The target is a STAS/SEC14 domain-containing protein from Leeuwenhoekiella.

Target sequence: MGLRFFELGDKVLGFVATSKVNEQILEEVHEELEKRLKQHDKIRVYCENASGLPMSFKATMEDLLFKMKYKDRFEKIAIVSDTYSDKLRTKAECTFVRSQCHFFKCHNRTEALQWVSS

Starting binder sequence: MPLFEALSDESKEVVLELVRILFRLIRRFRRQDGPNSPEERLARRLLRAIRREFGIEDLEEAERRRQ

Predicted structure:
């Protein structure tokens, strides 16, 4: 399993991918987010790509579609990744949602966790 | 959701850049895999969602304005 899930505080859902983020991994992330959204109007999300590999094309498209579907259901989103090929995806996700949305390098993950929890 | 014109200049550039890339990818998928491949259909779903989200009535014209 290349995905770890954790909860932090009240409404923060965290995901750490340790293998390439493909459509299968993203589907697991989206299922967990949707379960949380049944319980809360807005959630905070921490997404870390610890694999060192960019997301697949299909996963990228599905993630953007998911974020647009739930654009008003996020309070804060922290994206943690070292891959520069995720640059357009990150910019688009921060443009397509109405929440605060910040990008962090993996060496700054503690800062990302503090920010999304604050 | 705000209309495209209400976006900041930076956000407008992101949206247009994505649209341009998606049209280019659609042409590539059609050339490589024939019309209506799963990848083409997914790219067109995203283009449709962008149109609805930002009120862009003609994505091809928006892409042309960028050129």
């Amino acid at each position: 399993m290349g995905l770890r899930f954790f909860e932090l505080g009240d409404k923060v859902l965290g995901f750490v991918a340790t293998s390439k983020v493909n459509e299968q991994i993203l589907e697991e992330v989206h299922e967990e987010l949707e379960k949380r959204l049944k319980q809360h109007d807005k959630i905070r999300v921490y997404c870390e790509n610890a694999s060192g590999l960019p997301m697949s094309f299909k996963a990228t498209m599905e993630d953007l579609l998911f974020k647009m579907k739930y654009k008003d259901r996020f309070e804060k989103i922290a994206i943690v990744s070292d891959t520069y090929s995720d640059k357009l995806r990150t910019k688009a996700e921060c443009t397509f949602v109405r929440s605060q949305c910040h990008f962090f390098k993996c060496h700054n993950r503690t800062e990302a966790l503090q920010w999304v929890s604050s | 959701m705000p209309l495209f014109e209400a976006l900041s200049d930076e956000s407008k550039e992101v949206v247009l850049e994505l649209v341009r890339i998606l049209f280019r990818l659609i042409r590539r998928f059609r050339r490589q895999d024939g019309p209506n491949s799963p990848e083409e259909r997914l790219a067109r779903r995203l283009l449709r969602a962008i149109r609805r989200e930002f009120g862009i009535e003609d994505l091809e014209e928006a892409e042309r304005r960028r050129q």

All structures and binding effects described here are predicted by computation, not measured.

The first mutant carries L25S in helix 1 of the binder, and its predicted binding is greatly improved. Leucine only grazes target F57, whereas serine sits against it. Binder L18, I21 and E39 gain contact with target L64, F57 and K58, respectively, although binder R45 loses its salt bridge to target E62. The smaller side chain may let the helices settle closer. This mutant becomes the template, the best design so far, on which replacements are made.

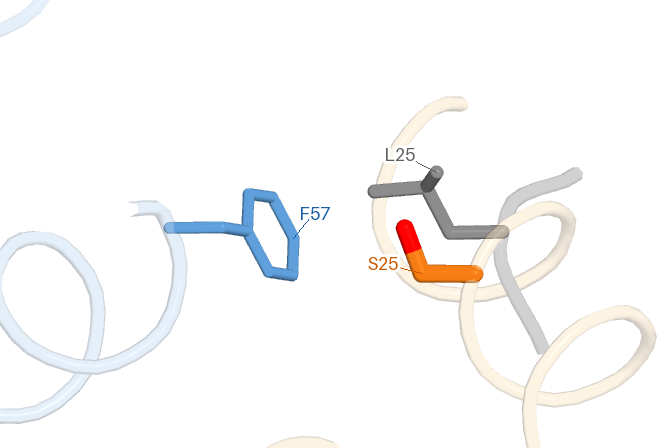
L25S beside target F57, with the old side chain gray, the new one orange and the target blue. The close-ups each come from a single predicted structure, whose polar contacts are dashed; some don't hold up in repeat predictions, and the text doesn't count them.

E10D, also in helix 1, leaves predicted binding essentially unchanged. Aspartate keeps the negative charge but gives up a faint contact with target K91, which therefore seems dispensable. The template is retained.

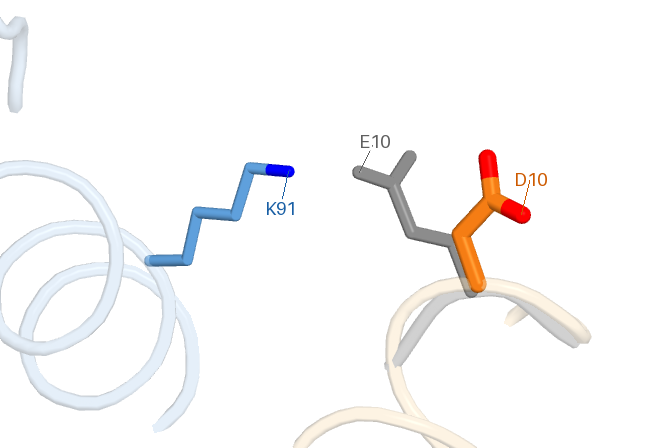
E10D with target K91.

Together, L18R in helix 1 and E39D in helix 2 rank far lower. Leucine lies against target L64 and F96, while arginine merely skims target T60, R89 and A92. Binder D39 keeps the salt bridge to target K58 but loses the accompanying packing. A charge at a hydrophobic site is a plausible cause, although neither replacement is tested alone.

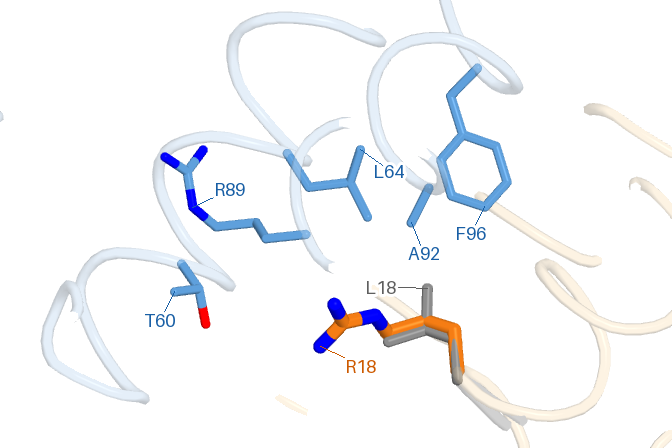
L18R among target T60, L64, R89, A92 and F96.

E10R is predicted to weaken binding. Arginine finds no stable partner, and the salt bridge between binder E39 and target K58 disappears. Since aspartate loses the same light contact with target K91 without penalty, charge reversal near that lysine is the likelier explanation.

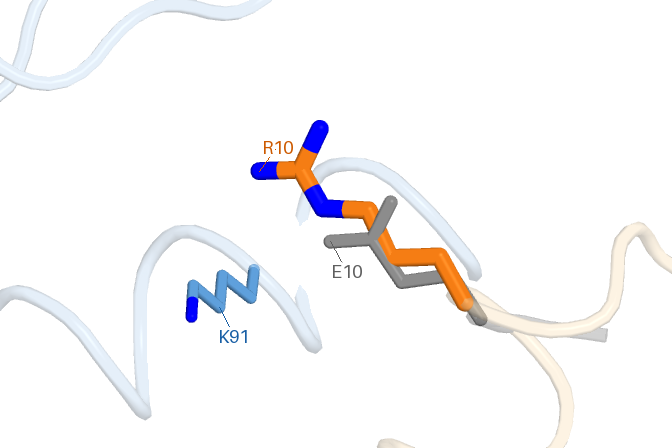
E10R with target K91.

The mutant combining P2L, in the N-terminal loop, with E10S is inferior by the score. Leucine, like proline, only brushes target R98, and serine loses touch with target K91. The result fits a preference for an acid at binder position 10, but P2L may contribute.

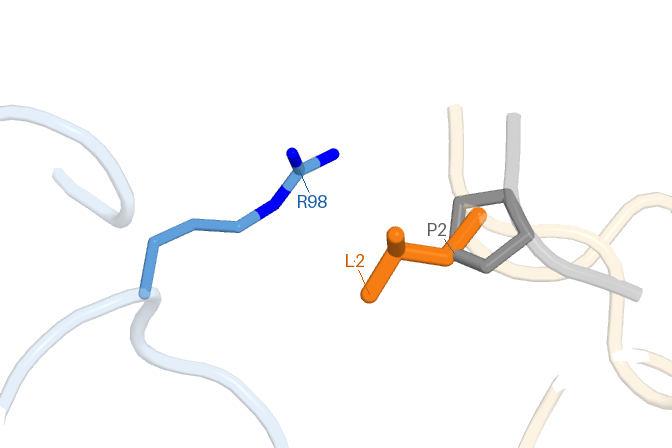
P2L near target R98.

With R45Y and F54S in helix 2, predicted binding is sharply reduced. In the template, R45 rests on target L65, and F54 on target T95 and F96. The mutant cannot be placed reliably, so its contacts are unknown. Serine may leave the target's aromatic ring uncovered, though the tyrosine could also be responsible.

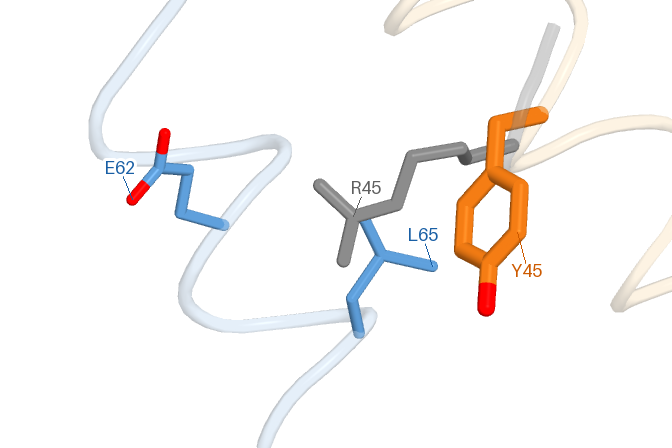
R45Y with target E62 and L65.

F54W alone is computed to be unfavorable. Tryptophan still meets target T95 and F96, while binder I21 and L42 part from target F57 and L65. The larger ring may fit less comfortably, but its own contacts do not explain the decline.

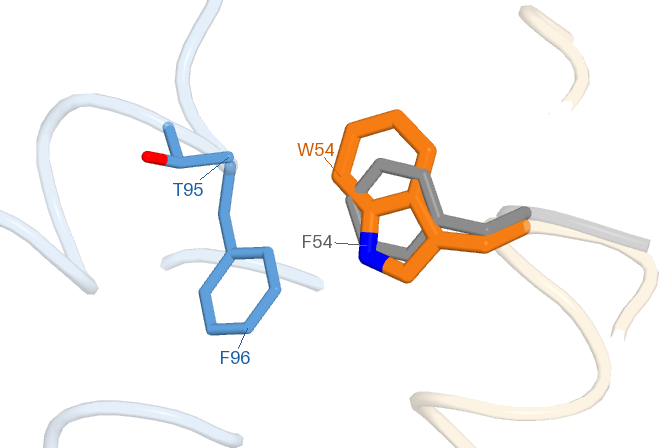
F54W beside target T95 and F96.

The helix 2 replacement E53Q ranks about level with the template and is not adopted. Glutamine gives up salt bridges to target K71 and R98, stays against target M68 and forms a hydrogen bond to the backbone of target F96, perhaps in compensation. Binder I21 and L42 lose the same contacts as with F54W, suggesting that those losses alone matter little.

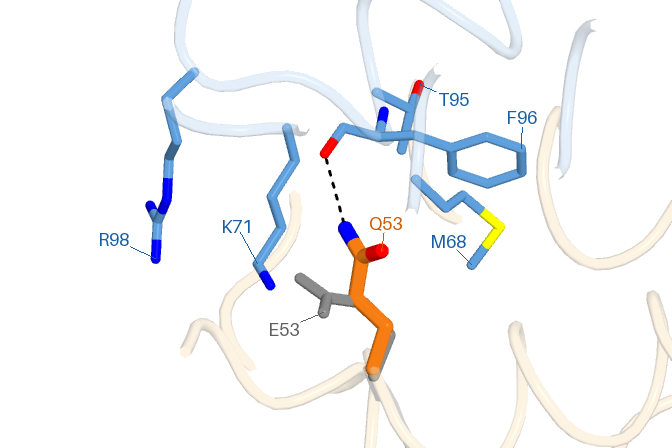
E53Q among target M68, K71, T95, F96 and R98.

Pairing L22V in helix 1 with E53L is predicted to weaken binding severely. No dependable bound arrangement emerges. Valine may fall short of target M61, which binder L22 reaches, and leucine at position 53 can form neither glutamate's salt bridges nor glutamine's hydrogen bond. The two effects cannot be separated.

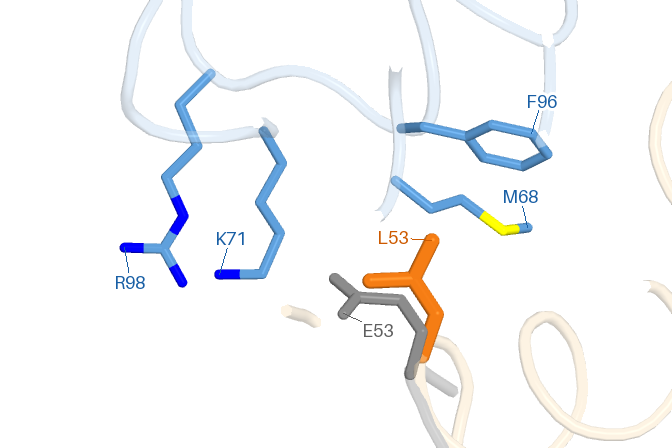
E53L with target M68, K71, F96 and R98.

The mutant bearing S25T and L46F is far inferior by the score. In the template, S25 adjoins target F57, while L46, in helix 2, nestles among target M61, L64 and L65. Both replacements add bulk at apparently snug sites, so crowding is plausible, but the modelled complex is too uncertain to show it.

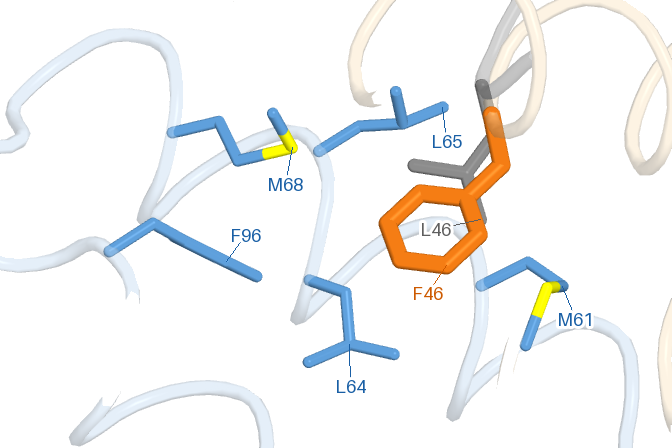
L46F among target M61, L64, L65, M68 and F96.

S11N in helix 1 with L42M in helix 2 is computed to be strongly unfavorable. Binder S11 lightly touches target T95, and binder L42 lies across target M61, E62 and L65. Both replacements are chemically modest, and without a trustworthy placement the large penalty remains unexplained.

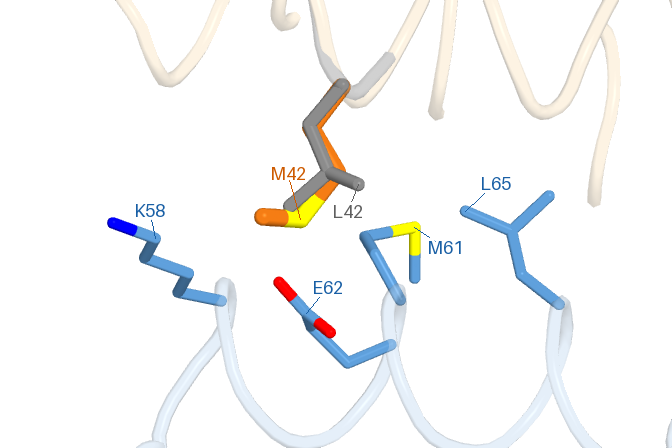
L42M with target K58, M61, E62 and L65.

When I50V and F54M are introduced into helix 2, predicted binding is improved. Both new side chains stay on target F96, although position 50 lets go of target M68 and position 54 of target T95. These losses do not explain a gain; possibly a smaller valine and a flexible methionine fit around the ring more easily. Both enter the template.

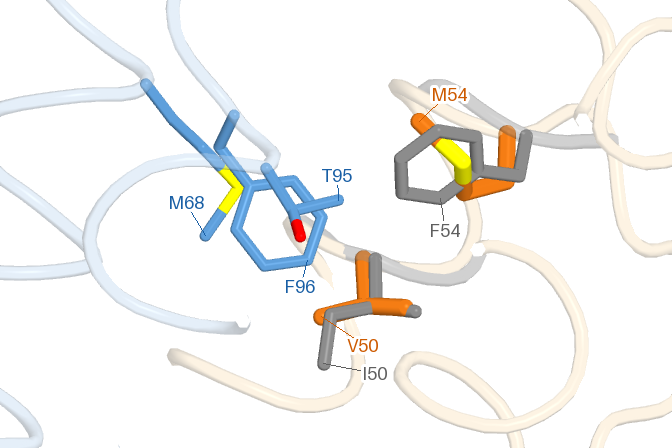
I50V and F54M beside target M68, T95 and F96.

Against this template, V14M in helix 1 together with R45L ranks far lower. Binder V14 fits against target L88, K91 and A92, and binder R45 against target L65; the mutant's contacts cannot be assigned with confidence. Methionine may be too long for its site. Alternatively, the arginine may matter, since both mutants lacking it fare poorly, though each has a second replacement.

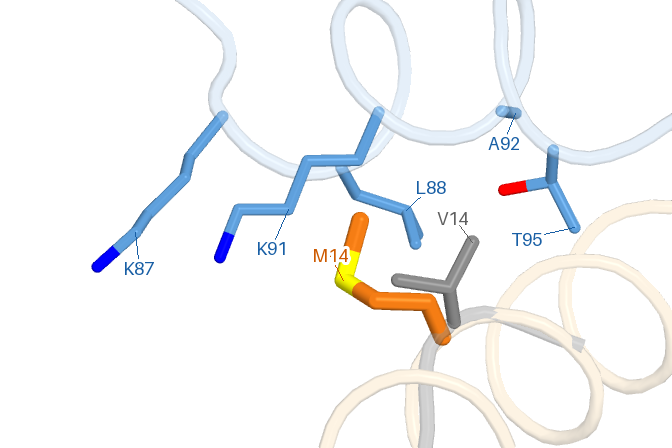
V14M, overlaid on the template's bound position, with target K87, L88, K91, A92 and T95.

E39L and L46V, both in helix 2, are jointly predicted to strengthen binding. Position 39 stays peripheral, exchanging a glancing contact with target M61 for similar ones with target F57 and K58. Valine keeps target M61 and L65 but releases L64 and M68. Elsewhere, binder L7 and A43 gain target T95 and F57, while binder L18 and L42 lose target L64 and E62. The pattern suggests that the binder reseats itself, and the pair is carried forward.

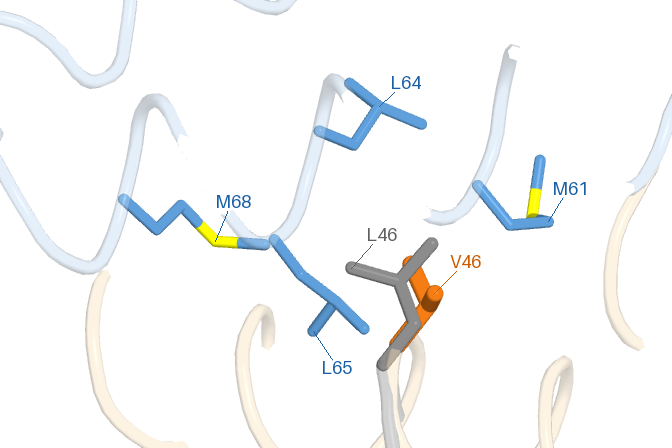
L46V among target M61, L64, L65 and M68.

Predicted binding is about the same after A6R, in the N-terminal loop, and E53Q, so neither is kept. Position 6 has no lasting partner before or after. Glutamine trades the salt bridge to target K71 for a hydrogen bond to the backbone of target M68, again a possible compensation.

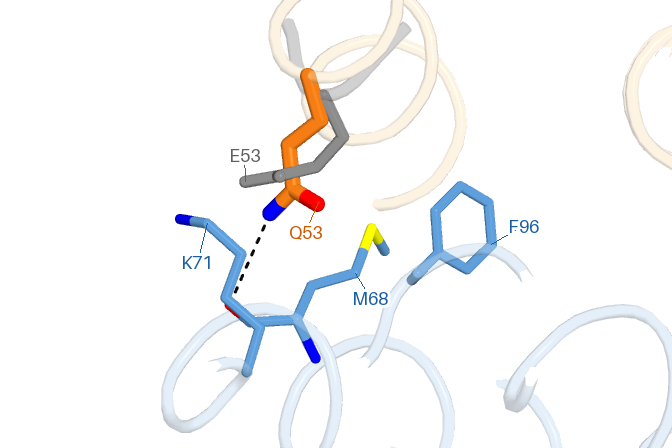
E53Q with target M68, K71 and F96.

Combining P2T with E53Q gives a mutant that ranks lower. Neither proline nor threonine engages the target steadily. Glutamine lies against target M68, K71 and F96, but no hydrogen bond replaces the lost salt bridge. That absence, or a loop loosened by removing proline, could account for the result.

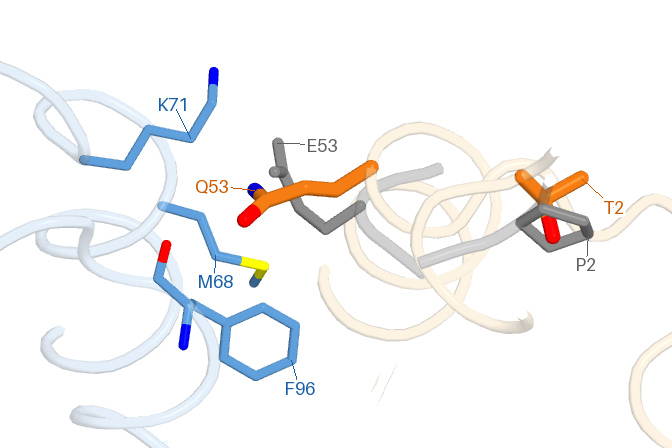
E53Q and P2T, shown with target M68, K71 and F96.

The helix 1 mutant with S11K and I21F is superior by the score. Lysine leans on target T95, which serine scarcely reaches. Phenylalanine exchanges isoleucine's marginal contact with target L88 for packing against target F57, a pairing well suited to two aromatic rings. Either replacement could supply the gain, and both join the template.

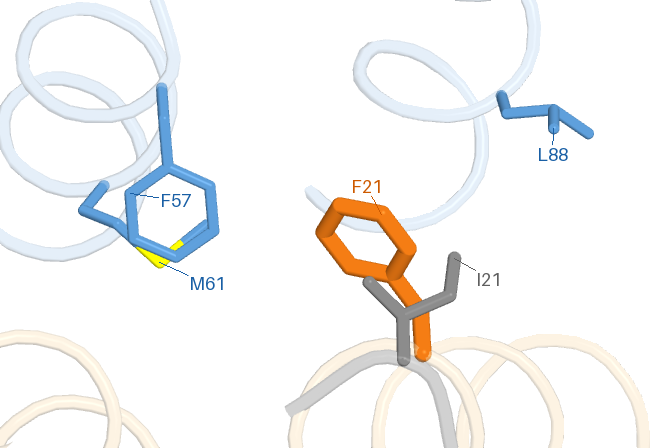
I21F with target F57, M61 and L88.

L16V and R28A, in helix 1, leave predicted binding effectively unchanged. Neither position holds a contact with the target in either form, which fits the outcome, although binder E53 gains contact with target F96. The template stands.

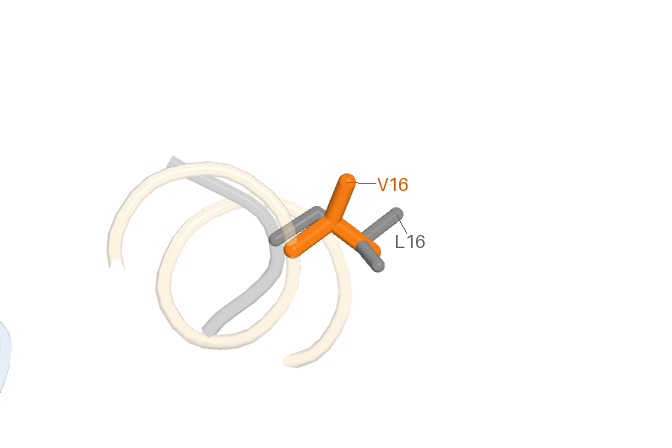
L16V, with no target residue near enough to draw.

The best design overall thus carries S11K, I21F, L25S, E39L, L46V, I50V and F54M. It ranks far higher than the starting binder, and its interface is predicted with confidence.

Final binder sequence: MPLFEALSDEKKEVVLELVRFLFRSIRRFRRQDGPNSPLERLARRVLRAVRREMGIEDLEEAERRRQ

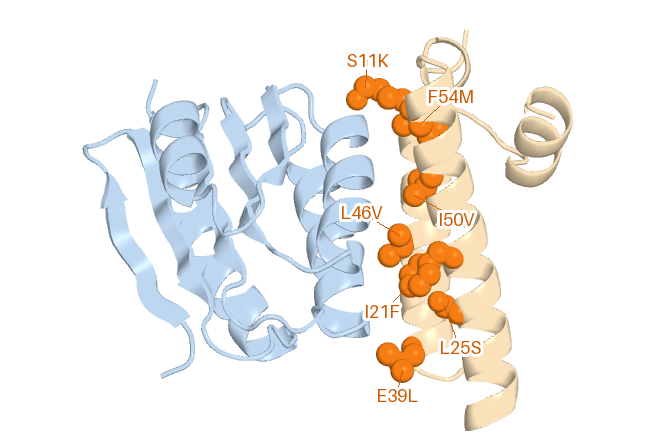
The final complex, with the target pale blue, the binder pale orange and side chains that differ from the start as orange spheres.

The predictions favor a largely hydrophobic face with closely matched side-chain sizes. Target F57 is surrounded by binder F21, F29, A43 and S25, and the small serine is the only improvement traced to a single replacement. Target M61, L65 and M68 are covered by the aliphatic binder residues L22, L42, V46, A49 and V50, and target F96 by binder L18, V50 and M54. Nearby, compact binder V14 meets target K91 and A92, while the longer binder L7 and K11 reach target T95. At the edges, the predictions favor an acid at binder position 10 and a polar residue at 53, where glutamate pairs with target K71 and glutamine can be tolerated.

They disfavor arginine at binder position 10 and tryptophan at 54. On the weaker evidence of paired replacements, they also argue against a charge at 18, extra bulk at 14, 25 or 46, a shorter side chain at 22, methionine at 42, leucine at 53, serine at 54, and the removal of P2 or R45.